Q: The target is a YCII-related domain-containing protein from the Terrabacteria group: MKYVLVFYGGGMPDTPAAQARVLKQWSRWYENLGKAVVDGGLPFSGRVNKIRDDGTSAKGPIGQRATGYAILDAQDLDKATRMARGCPILKSGGSIAVYETASMM

The starting minibinder is: GAEELVEELAELNAAGDHMGVRRLLARIDSPEILEQIVKLMQLGAREARETGSPKMEKVKSLLSFVAFMYFGPVSDEQIEEQARIRE

All structures and binding outcomes here come from computation, not measurement.

The first design is I28D/V38Y. The backbone of binder loop residue I28 hydrogen-bonds to target K24, while V38 in helix 3 rests against target P16, Q19 and A20. Gain, loss or wash?

A: A large predicted loss. No reliable bound arrangement emerges. Tyrosine may crowd the target helix, or aspartate may unsettle the loop.

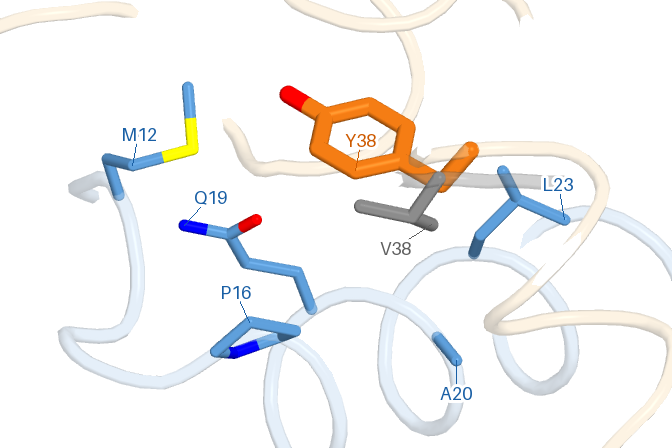
V38Y beside target P16, Q19 and A20, with the old side chain gray, the new one orange and target residues blue. These views use one predicted model apiece and draw its polar contacts as dashes; only those that persist from model to model count as bonds in the text.

Q: Binder H18 in helix 2 touches target L42. Say whether H18Y raises binding.

A: It doesn't; predicted binding is flat. Tyrosine also touches L42, so either ring seems adequate.

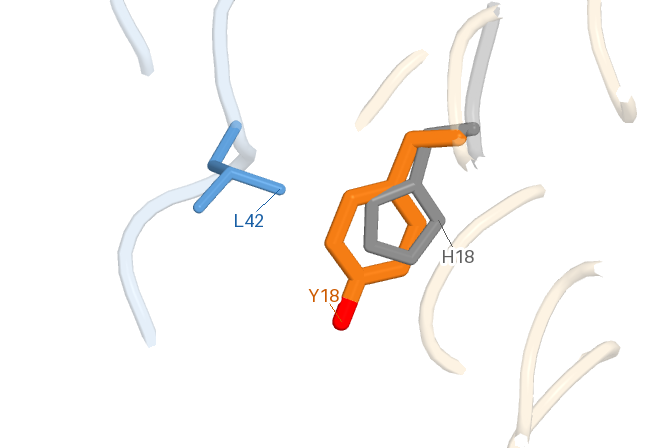
H18Y beside target L42.

Q: In binder helix 2, R22 lies against target Y30 and G40 and hydrogen-bonds to the G40 and G41 backbone. Binder L25 touches target L23. Does R22N/L25Y attach better?

A: No, it is predicted to attach less well. Asparagine keeps only Y30, while tyrosine spans target L23, K24 and S27. A short polar residue at 22 or a bulky one at 25 may fit poorly.

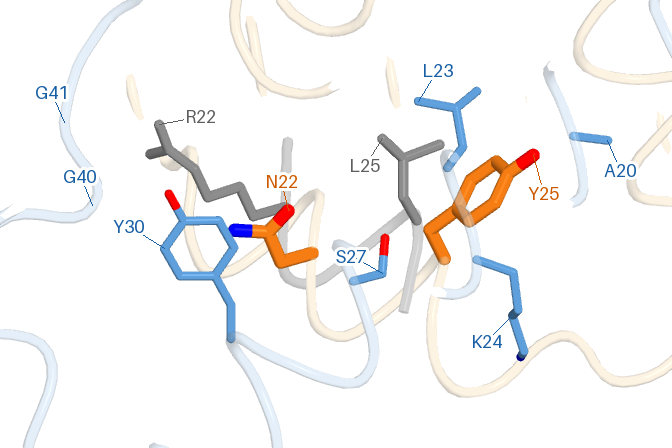
R22N/L25Y near target L23, K24, S27, Y30, G40 and G41.

Q: Binder loop residue D29 forms a salt bridge with target K24. What would you expect from D29W?

A: Much weaker predicted binding, with no dependable placement on the target. A large indole probably suits this polar spot badly.

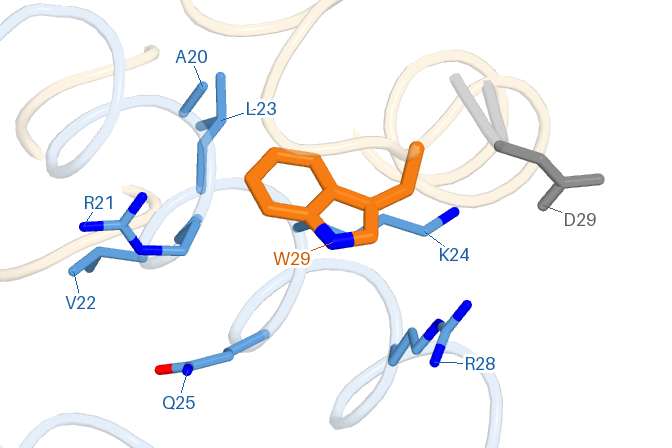
D29W overlaid on the earlier design's pose, near target K24, Q25 and R28.

Q: Binder R22 meets target Y30, G40 and G41, and binder L25 meets target L23. Does R22L/L25T favour binding or disfavour it?

A: Neither, the predictions suggest. Leucine touches Y30, and threonine touches target L23 and S27. The bonds to the glycines vanish, perhaps offset by new contacts such as binder M19 against target V37.

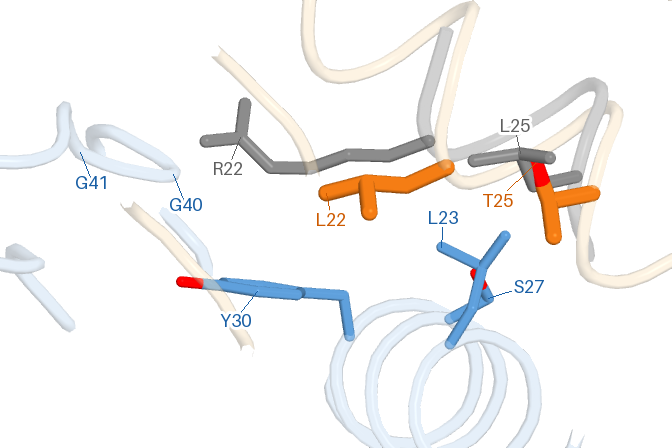
R22L/L25T near target L23, S27, Y30, G40 and G41.

Q: Binder K39 in helix 3 leans on target P16. What happens to binding with K39L?

A: It is predicted to stay put. Leucine also reaches P16, suggesting that this contact needs hydrocarbon rather than charge.

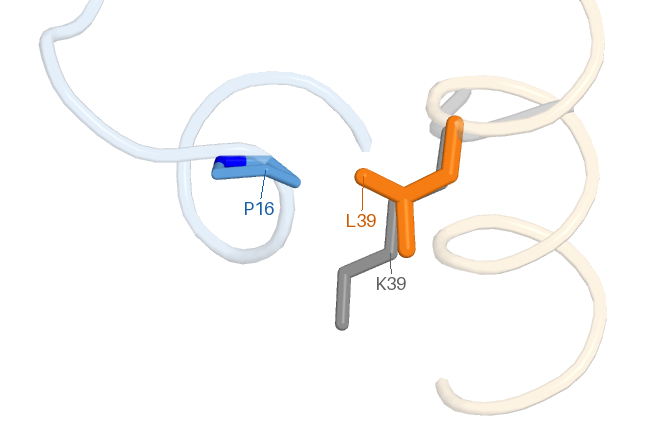
K39L beside target P16.

Q: D29N removes the binder charge paired with target K24. Gain, loss or wash?

A: A predicted wash. Asparagine hydrogen-bonds to K24, so a neutral polar partner appears sufficient.

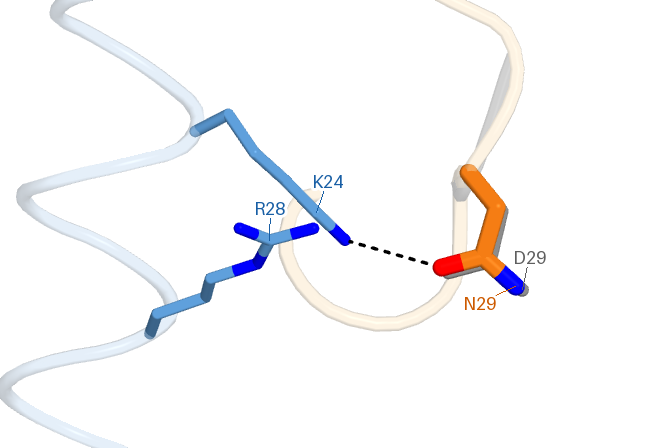
D29N near target K24 and R28.

Q: Binder F68 in helix 4 sits against target P43. Say whether F68Y raises binding.

A: It doesn't; computed binding is level. Tyrosine keeps P43 and adds target S45, apparently to little effect.

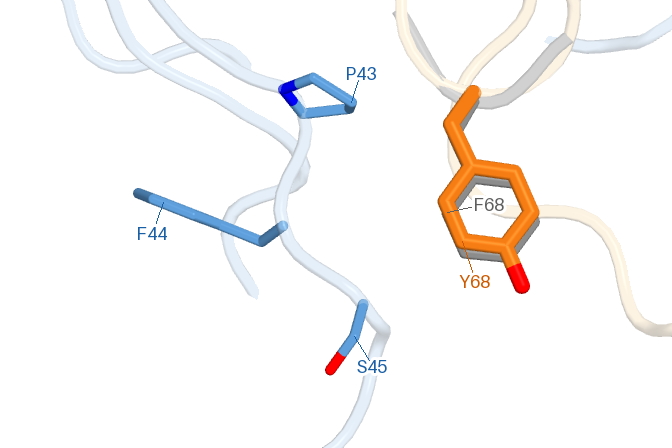
F68Y beside target P43, F44 and S45.

Q: Binder D29 pairs with target K24, and E35 in binder helix 3 touches target P16 and A17. Does D29G/E35F attach better?

A: No, it is predicted to attach far less well. No trustworthy complex forms in the model. Glycine removes K24's side-chain partner and may loosen the loop, though phenylalanine could also crowd the target.

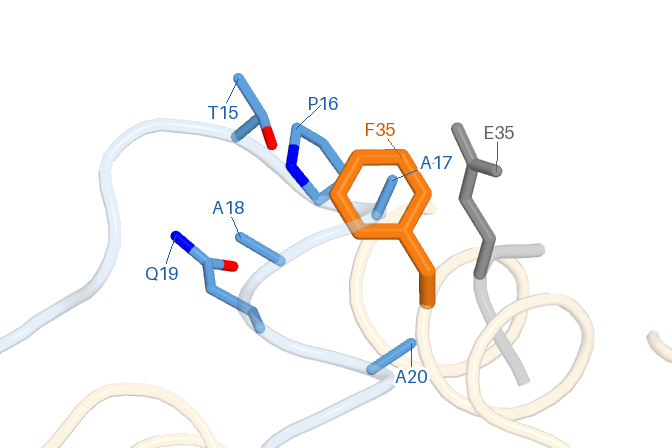
E35F overlaid on the earlier design's pose, near target P16 and A17.

Q: Binder Q42 in helix 3 hydrogen-bonds to target Q19, and R86 in binder helix 5 grazes target S45. What would you expect from Q42W/R86S?

A: Much stronger predicted binding, so this replaces the start as the working design. Tryptophan keeps the Q19 bond and lies against target M12 and Q19, while serine only brushes target P16. Binder Q82 now hydrogen-bonds to target Q19 and the D14 backbone, and binder I85 meets P16. Both the added packing and a shift of helix 5 may help, but neither substitution can be credited alone.

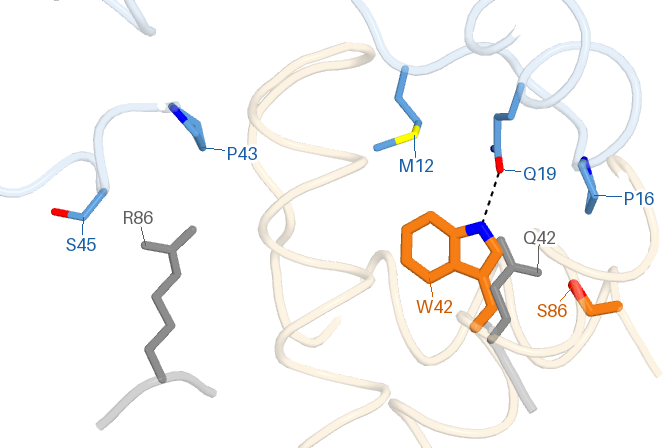
Q42W/R86S near target M12, P16, Q19 and S45.

Q: Binder W42 contacts target M12 and Q19. In binder helix 4, F71 nestles among target M12, P13, Q19 and V22, with a backbone bond to G11. Does W42H/F71Y favour binding or disfavour it?

A: Neither, as modelled. Histidine keeps the Q19 bond but loses the packing. Tyrosine retains phenylalanine's contacts and bonds to the Q19 backbone, while binder V74 and Q82 reach M12, possibly compensating.

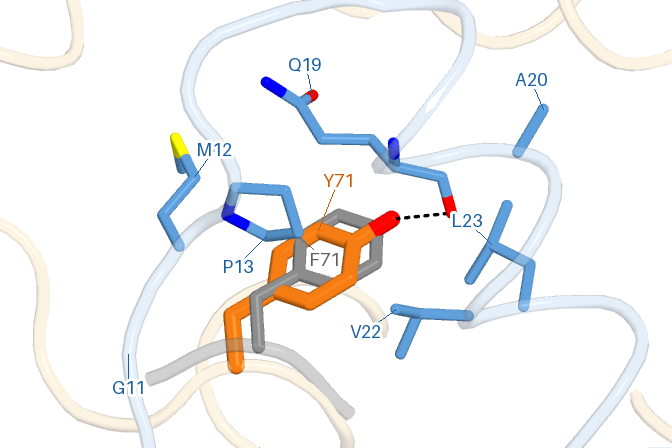
F71Y among target G11, M12, P13, Q19 and V22.

Q: Binder R22 contacts target Y30, G40 and G41, and binder I85 in helix 5 touches target P16. What happens with R22K/I85M?

A: Predicted binding holds steady. Lysine keeps the backbone bonds but leaves Y30, and methionine touches target T15 as well as P16. Small gains and losses may cancel.

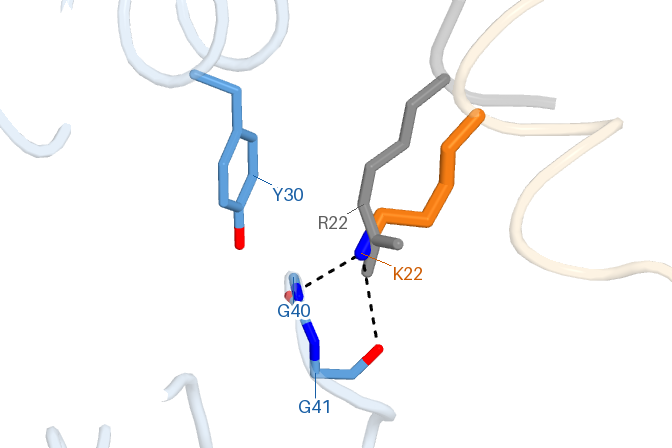
R22K near target Y30, G40 and G41.

Q: Binder A26 in helix 2 touches target S27, and its backbone bonds to target K24. Is A26S a gain, loss or wash?

A: A computed wash. Serine preserves both contacts, probably because it is also small and the bond comes from the backbone.

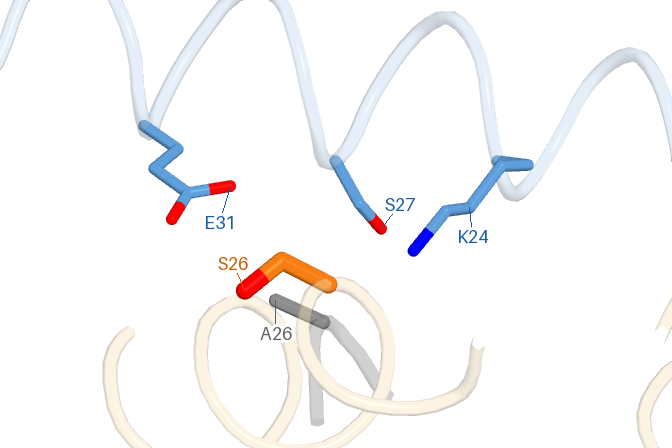
A26S near target K24, S27 and E31.

Q: In helix 4 of the working design, F68 touches target P43 and S45, and Y70 touches target L23 and W26. Say whether F68A/Y70M raises binding.

A: It does in the predictions, and both substitutions join the working design. Alanine still touches P43. Methionine fits against target V22, L23 and W26 and makes a backbone bond to G10, although binder F71 loses its bond to target G11. A flexible chain may suit this hydrophobic patch, but trimming position 68 could matter too.

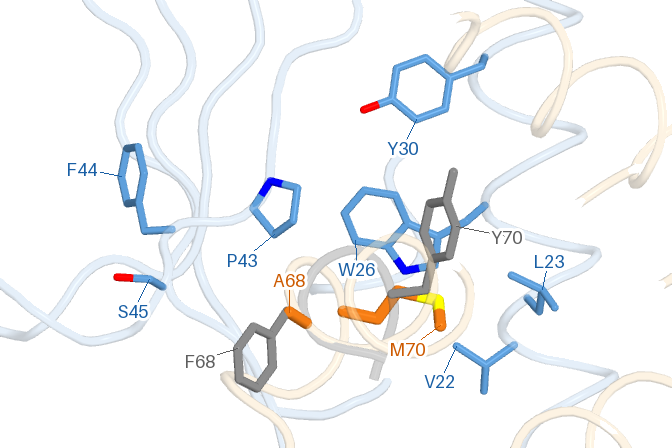
F68A/Y70M near target V22, L23, W26, P43 and S45.

Q: Binder R22 now lies against target Y30 and G40, hydrogen-bonding to Y30 and the G40 and G41 backbone. Does R22W attach better?

A: Yes, it is predicted to attach better, and it is carried forward. Tryptophan gives up those bonds and spreads across target L23, W26, S27 and Y30, while binder M19 gains target V37 and G40. Covering this largely hydrophobic helix face probably outweighs the lost bonds.

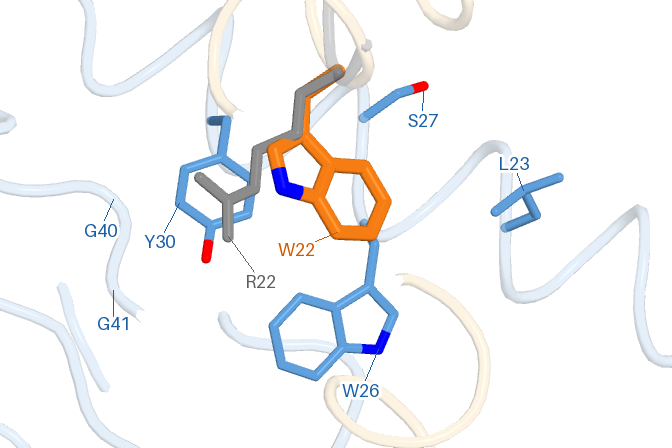
R22W beside target L23, W26, S27 and Y30.

Q: Binder E35 touches target P16 and A17, and binder loop residue P73 touches target S45. What would you expect from E35I/P73G?

A: Essentially no change in predicted binding. Isoleucine keeps only A17, and glycine makes no lasting contact, suggesting that the lost contacts are peripheral.

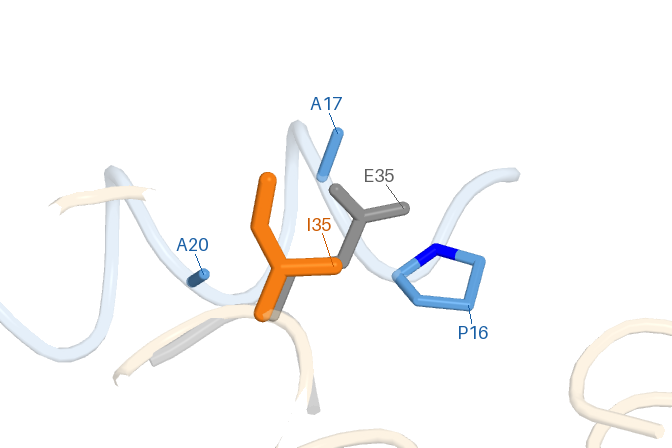
E35I near target P16, A17 and A20.

Q: Binder M19 in helix 2 touches target Y30, V37 and G40, and binder F71 touches target M12, P13 and V22. What happens with M19K/F71H?

A: Predicted binding falls sharply. Lysine keeps only V37, bonding to its backbone. Histidine touches target G11 and M12 and bonds to the G11 backbone, but leaves P13 and V22. The new hydrogen bonds probably cannot repay the lost nonpolar packing, though either substitution could dominate.

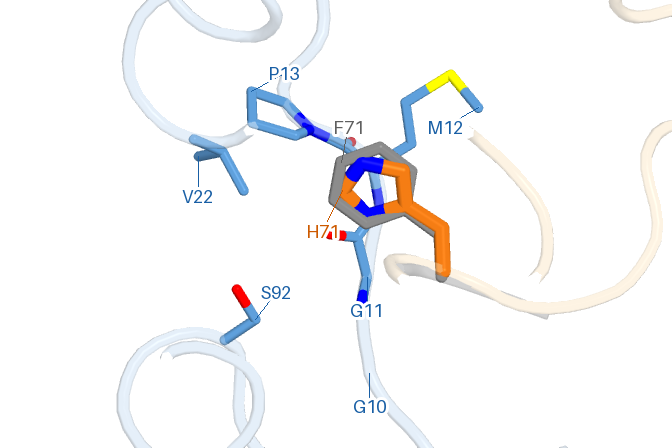
F71H near target G11, M12, P13 and V22.

Q: Which design ranks best overall?

A: The one carrying R22W/Q42W/F68A/Y70M/R86S, predicted to bind far better than the start: GAEELVEELAELNAAGDHMGVWRLLARIDSPEILEQIVKLMWLGAREARETGSPKMEKVKSLLSFVAAMMFGPVSDEQIEEQARISE

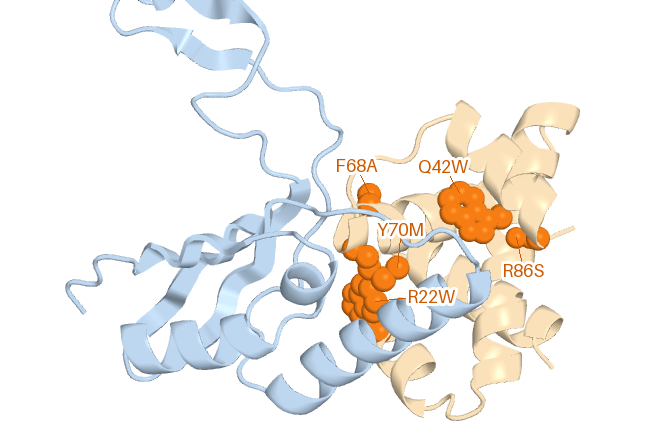
The whole final complex, with the target pale blue, the binder pale orange and side chains that differ from the start as orange spheres.

Q: What does this target want from a binder?

A: The predictions favour broad nonpolar coverage. On the target helix bearing L23, W26 and Y30, that means tryptophan at binder position 22, the only improvement isolated here, with methionines at 19 and 70. Around target M12, they favour rings at binder 42 and 71, with hydrogen bonds to target Q19 from binder 42 and 82. Target K24 suits aspartate or asparagine at binder 29, alongside backbone bonds from 26 and 28. Binder positions 18, 39, 68 and 73 tolerate the changes tried.

The predictions argue against tryptophan at 29. They also disfavour I28D/V38Y, D29G/E35F, M19K/F71H and, less severely, R22N/L25Y. Although judged only as pairs, these suggest preserving the loop beside target K24, avoiding extra bulk at binder 38 and keeping binder 19 and 71 largely hydrophobic.